# Tuning an antibody against a Veillonella DUF370 protein

The target is a DUF370 domain-containing protein from Veillonella: MYLDVGFGYKLAVNEIYALLPINILSVKNLALEKRKQGKMIRATKGRKGRSLLLLKNGMVCVSAYTTDEIVNNIHELNIVNRNGGKLDDE

The starting antibody Fv, with its heavy (H:) and light (L:) chains each numbered sequentially, is: VH: QVHLVQSGAEVKEPGSSVTVSCKASGGSFRRSVFSWVRQAPGQGLEWMGGIMVLFEFATSAQRFQGRVTFTADESTTTVYMDLSSLRSDDTAVYYCARSRVVEDELTGLPRPSGMDSWGQGTLVTVSS VL: EIVMTQSPATLSLSSGERATLSCRASRSVSKYLAWYQQKPGQAPRLLIYDASKRATGFSARFAGSGSGTEFTLTISSLQSEDSAIYYCQQYNPYLPWTFGQGTKVEIK

A model of the two together, with the target as the first chain:
């Protein structure tokens, strides 16, 4: 099951460890450190990052979606799966 | 079950710093979020912040930013709170508390649950 | 910051009575609401989590309800050991966490 995190980027939901708002200083600092380490997926396409997803493999993804928008996208994905929608999301 | 044991009481002068330790046993240290909560005499509970151990990721409540640091040592299963520039209104009992990381029934994403294990508390007294 | 407001400040009741404690959030916290019991000289104990789930070690006399901004803790038959201060706490995964100011429950 794959989550849309913006601009064609998709993440396996079971690989997500945490979702954090990027407007918190400590979250911004985490993003910068992961970027220096080459452990950041940047799904913002030049727009302001609004959320950060921590992945179980130690990488992070910065999305232009807010945490509320990511949660809503997960809700939409769950509705499709309950109604027999395809698990292959494009 | 997680069991939390904190370091002993401290008496400090204004302007100094304090480190309170919290040793965890049982459960999964790596898959836990540890919070620090303080309680001034006769007052309610105040969340100070916490640390997500797996990523060594700490956050703090706004009023403590710049003064508090949270760290974790996986080899000793111990979390630490360092509070600097102490003043008399920092006199309080400081608790560590643990939350499990669970799957959110609404989103399917991991998130912390309630603080289900608490240390015994550490009294920090800052002389006036 | 999400402000959590508890009412009443103090609830004085006789043994066996039904206690009702209220907790209001300044904005929605969905179901991310816990209640803690704290007795004098002790650490808080988790009583209710996710608004309505009872923690291990508490009897079915304790029930939590609500979602969004309005939450209630009910003790269906008040016992002497229930004398304590009860705190609600929101733990929205996307915002800083906050406690209510507490409700003291006394047995007359």

All structures and binding changes here are computed predictions, not measurements.

## Round 1

Problem: H:P110, in CDR-H3, rests against target I16 and Y17. Is complex formation favoured or disfavoured by H:P110Q?

Solution: Favoured, the model predicts, and this becomes the baseline. H:Q110 loses I16 but keeps Y17 and forms a backbone-to-backbone hydrogen bond with it. Proline lacks a backbone NH, so replacing it probably lets the loop pair with this target strand. H:L106 also gains a backbone hydrogen bond to target N78.

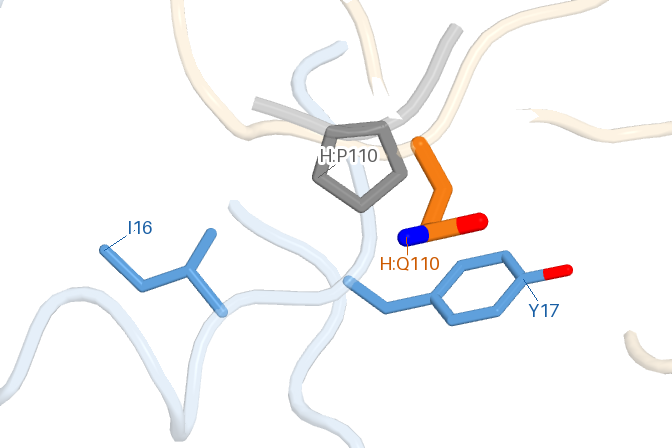
H:P110Q beside target I16 and Y17, with the old side chain gray, the new one orange and target residues blue. In every panel, a dashed line is a polar contact in that particular model; only those that persist from model to model count as bonds in the text.

## Round 2

Problem: H:F55, in CDR-H2, contacts target Y17 and L54, while H:L106 has its backbone bond to N78. Do H:F55T and H:L106N leave affinity intact?

Solution: No, predicted affinity drops sharply, and the complex cannot be modelled reliably. Threonine probably covers too little of this hydrophobic patch, though either substitution could contribute.

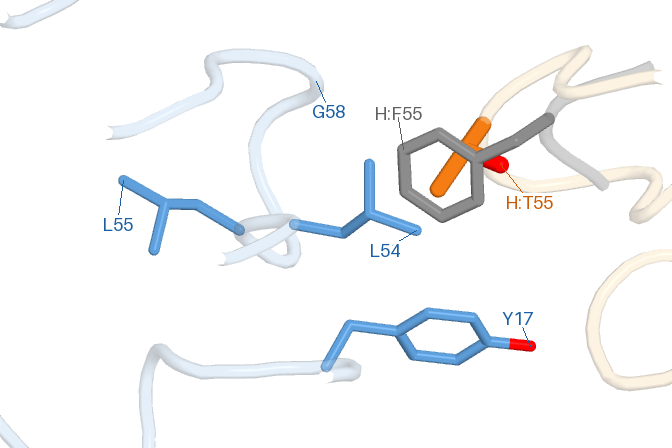
H:F55T with target Y17, L54, L55 and G58.

## Round 3

Problem: L:Y94, in CDR-L3, lies against target L19, T67 and V71. What does L:Y94I do to the strength of the complex?

Solution: It is predicted to weaken it greatly, leaving no dependable binding arrangement. Isoleucine is hydrophobic, but its short, branched shape seems a poor replacement for a flat ring.

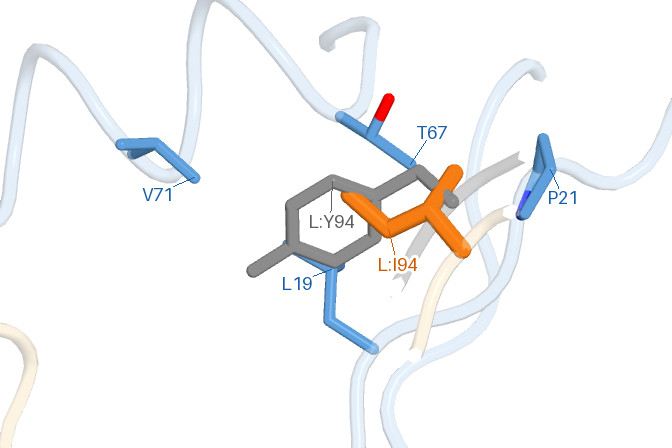
L:Y94I with target L19, P21, T67 and V71.

## Round 4

Problem: H:F57 touches target L20, S26 and V27; H:L109 touches I16, L19 and I74. True or false: H:F57Y with H:L109F would boost affinity.

Solution: False; predicted affinity stays about level, and the baseline stands. H:Y57 keeps L20 and V27 but loses S26, while H:F109 adds I70. Both hydrophobic patches appear to accept these rings.

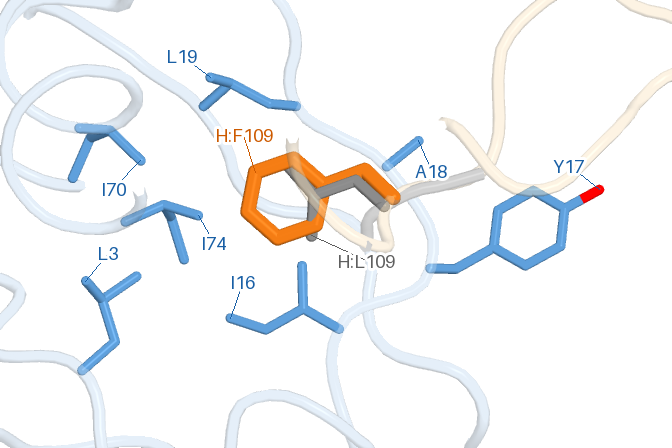
H:L109F among target I16, L19, I70 and I74.

## Round 5

Problem: The H:A58 backbone hydrogen-bonds to target S26, and L:Y94 contacts L19, T67 and V71. Any binding penalty from H:A58W with L:Y94W?

Solution: Essentially none is predicted, and no bonus either, so neither is kept. H:W58 retains the bond, which needs no particular side chain. L:W94 shifts to target A18 and L20, suggesting that a larger ring can find other surface nearby.

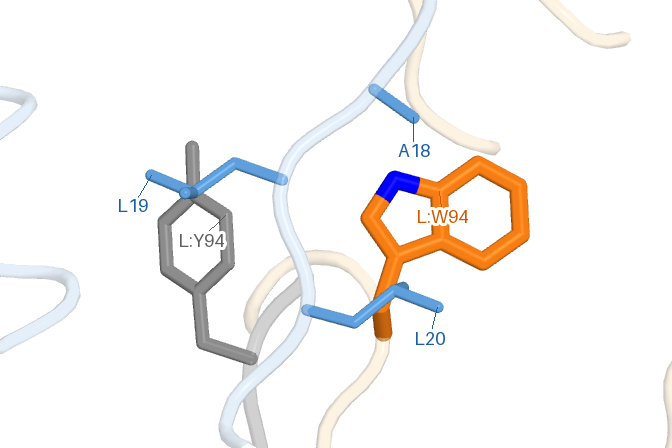
L:Y94W near target A18, L19 and L20, with the old binder overlaid on the new pose.

## Round 6

Problem: H:R31 in CDR-H1 and H:V101 in CDR-H3 each graze target Y17. How should H:R31V with H:V101W bind relative to the baseline?

Solution: Binding is likely impaired. H:V31 still only grazes Y17, while H:W101 presses against Y17 and A18. However, H:L54 loses Y17, and the backbone bonds to S26 and N78 disappear. The bulky tryptophan may displace its neighbours.

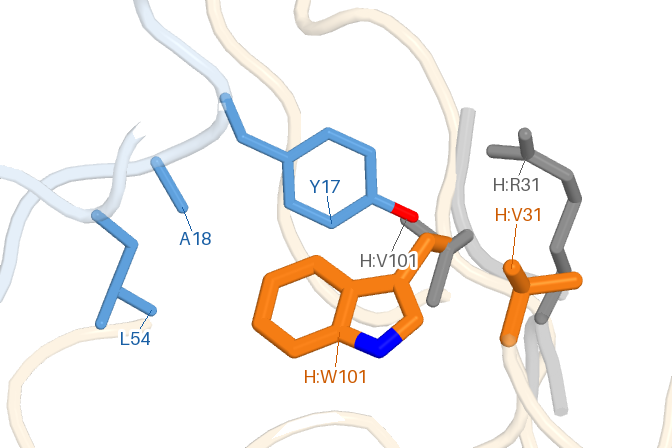
H:V101W and H:R31V with target Y17, A18 and L54.

## Round 7

Problem: H:L106 bonds to target N78 through its backbone, and L:P93 has no lasting target contact. Do H:L106M and L:P93Y favour or disfavour complex formation?

Solution: They are predicted to disfavour it. H:M106 keeps the bond and L:Y93 reaches target V71, but L:Y94 loses L19, T67 and V71. The new ring may compete with its neighbour, or removing proline may reshape the loop.

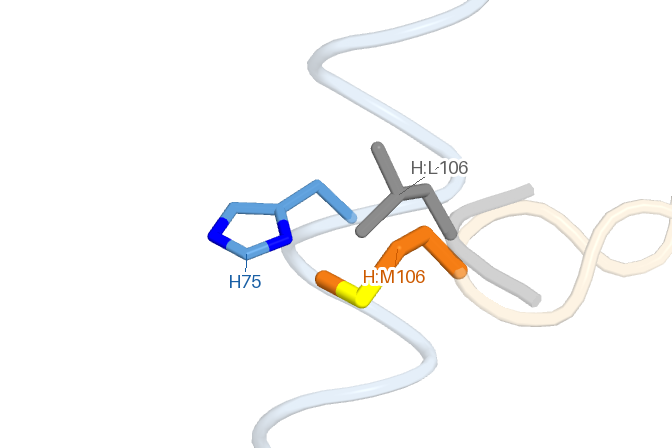
H:L106M near target H75.

## Round 8

Problem: H:F55 sits against target Y17 and L54. Does H:F55A alone leave affinity intact?

Solution: No, computed affinity falls steeply, and no credible complex emerges. This single substitution points to the ring as an anchor that a methyl group cannot replace.

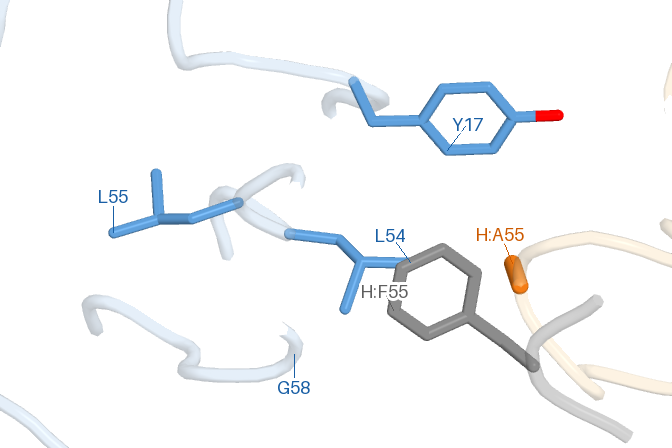
H:F55A with target Y17, L54, L55 and G58.

## Round 9

Problem: H:F57 contacts target L20, S26 and V27, and H:T107 meets I74. What do H:F57A and H:T107Y do to the strength of the complex?

Solution: They weaken it severely in the prediction, with no reliable placement of the antibody. Alanine may leave a hydrophobic patch uncovered, tyrosine may crowd the helix carrying I74, or both.

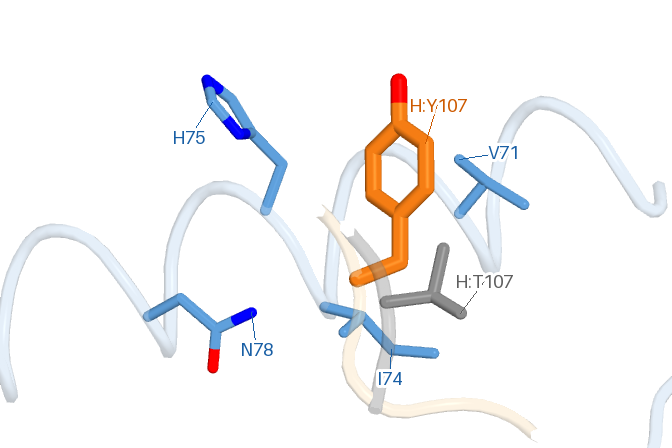
H:T107Y beside target V71, I74, H75 and N78.

## Round 10

Problem: L:Y94 covers target L19, T67 and V71. True or false: L:Y94M would boost affinity.

Solution: False; predicted affinity goes down, though less than with isoleucine. L:M94 keeps T67 and reaches P21 but gives up L19 and V71. A flexible chain probably replaces only part of the ring's broad face.

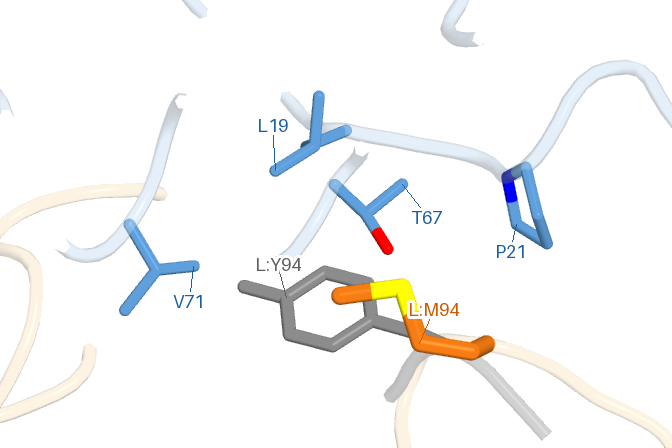
L:Y94M with target L19, P21, T67 and V71.

## Round 11

Problem: H:F55 touches target Y17 and L54; H:L109 nestles among I16, L19 and I74. Any binding penalty from H:F55I with H:L109S?

Solution: Yes, a large predicted penalty, and the binding arrangement becomes uncertain. One substitution removes the anchoring ring and the other puts a small polar group among hydrophobic residues. Either could be responsible.

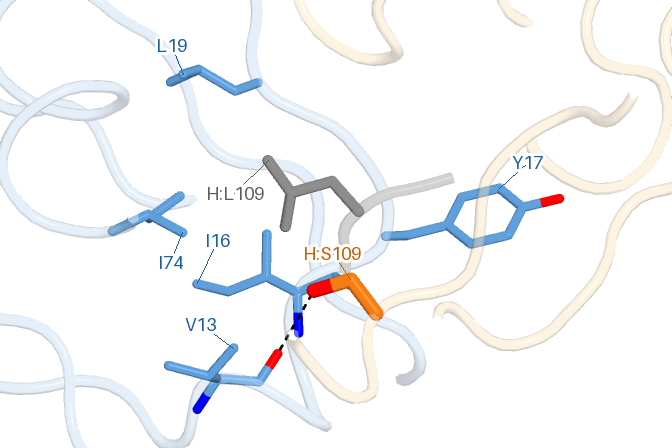
H:L109S with target I16, Y17, L19 and I74.

## Round 12

Problem: H:R31 brushes target Y17, and the H:L106 backbone bonds to N78. What is the expected binding outcome of H:R31K with H:L106R?

Solution: It is likely improved, and both join the baseline. H:K31 makes no lasting contact, and H:R106 only skims target V71 and N78. Elsewhere, H:T59 gains a hydrogen bond to S26 and H:L109 loses L19. These contacts do not clearly explain the gain.

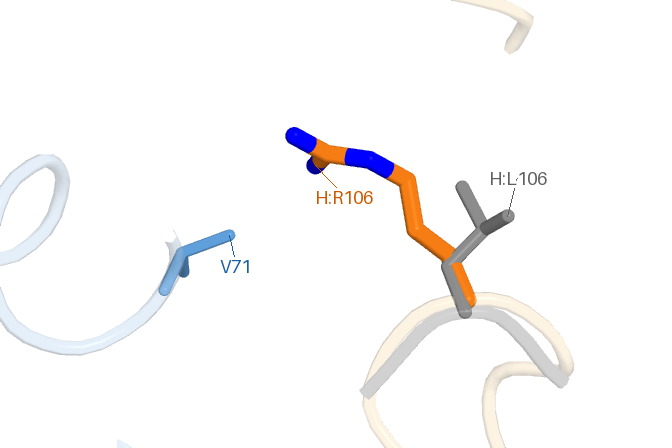
H:L106R near target V71.

## Round 13

Problem: H:Q110 touches target Y17 and pairs with its backbone; L:Y94 contacts L19, T67 and V71. Is complex formation favoured or disfavoured by H:Q110S with L:Y94F?

Solution: Neither; predicted formation is about the same, so the baseline stays. H:S110 preserves the Y17 interactions, while L:F94 keeps tyrosine's contacts and adds P21. The backbone at H:110 and the ring at L:94 appear to be what matter.

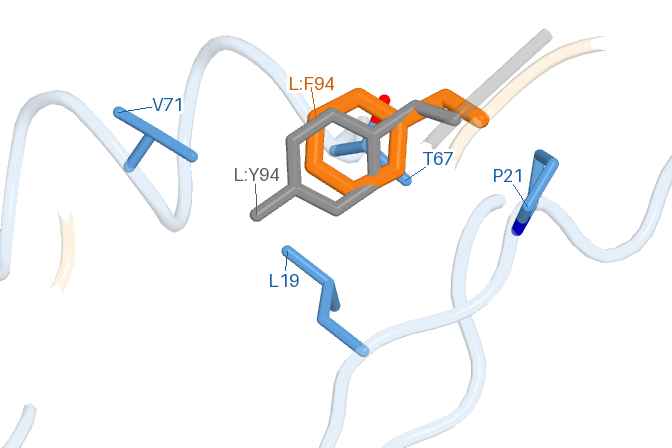
L:Y94F with target L19, P21, T67 and V71.

## Round 14

Problem: H:F55 contacts target Y17 and L54, and H:F57 now touches L20, S26, V27 and L30. Do H:F55W and H:F57Y leave affinity intact?

Solution: Predicted affinity actually increases, and both enter the baseline. H:W55 extends onto target L55 and G58, hydrogen-bonds to the L55 backbone, and bonds to K34 through its own backbone. H:Y57 keeps its contacts and adds a hydrogen bond to S26, as H:T59 loses one. Rings with polar groups seem to suit these patches, though neither substitution is tested alone.

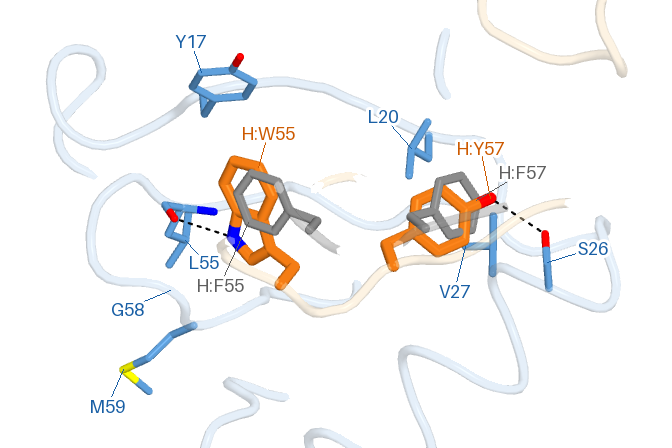
H:F55W and H:F57Y with target Y17, L20, S26, V27, L55 and G58.

## Round 15

Problem: H:L54 rests on target G58, and H:V101 lightly touches Y17. What do H:L54F and H:V101M do to the strength of the complex?

Solution: They are expected to weaken it greatly. H:M101 settles against Y17, but H:F54 makes no lasting contact, and H:W55 loses its hydrogen bonds to K34 and L55. Added bulk may push the tryptophan out of position.

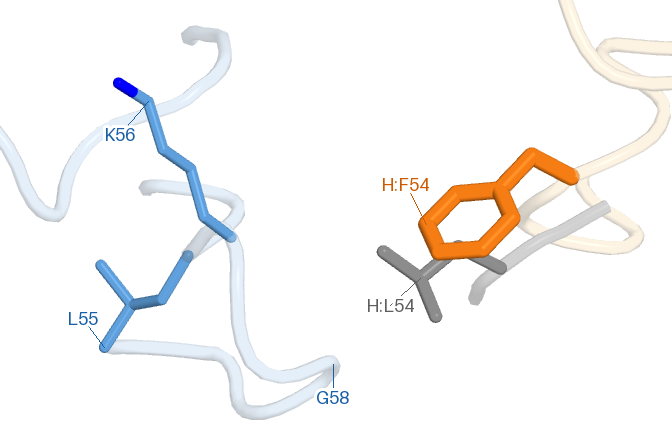
H:L54F near target L55, K56 and G58.

## What this target wants

The best design comes from round 14, carries H:R31K, H:F55W, H:F57Y, H:L106R and H:P110Q, and is predicted to bind far better than the start: VH: QVHLVQSGAEVKEPGSSVTVSCKASGGSFRKSVFSWVRQAPGQGLEWMGGIMVLWEYATSAQRFQGRVTFTADESTTTVYMDLSSLRSDDTAVYYCARSRVVEDERTGLQRPSGMDSWGQGTLVTVSS VL: EIVMTQSPATLSLSSGERATLSCRASRSVSKYLAWYQQKPGQAPRLLIYDASKRATGFSARFAGSGSGTEFTLTISSLQSEDSAIYYCQQYNPYLPWTFGQGTKVEIK

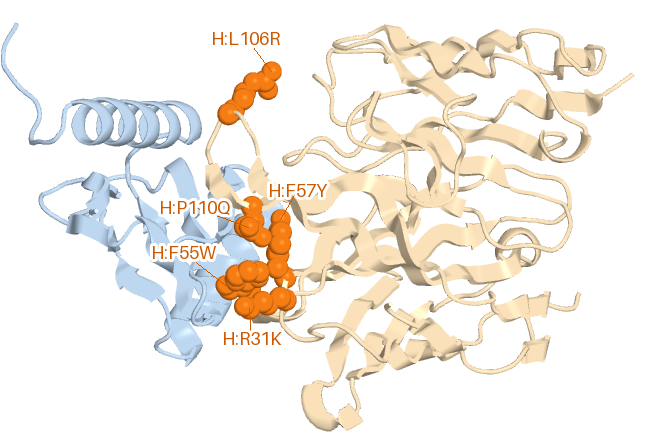
The final complex, with the target pale blue, the binder pale orange and the changed side chains as orange spheres.

The predictions favour aromatic rings at three positions. Tryptophan at H:55 covers target Y17, L54, L55 and G58, and tyrosine at H:57 covers L20, S26, V27 and L30; both also form hydrogen bonds. At L:94, tyrosine finishes against L20 and P21, and phenylalanine or tryptophan appears tolerated.

In CDR-H3, they favour a hydrophobic H:109 against target I16 and I74, and a residue at H:110, such as glutamine or serine, whose backbone can pair with Y17. H:T107 contacts V71, and the H:R106 backbone bonds to H75 in the final model.

They disfavour small or aliphatic residues at H:55 and L:94, and proline at H:110. Evidence from paired substitutions also cautions against shrinking H:57 or H:109 and against adding bulk at H:54, H:101, H:107 or L:93, where a new contact can cost a neighbour its grip.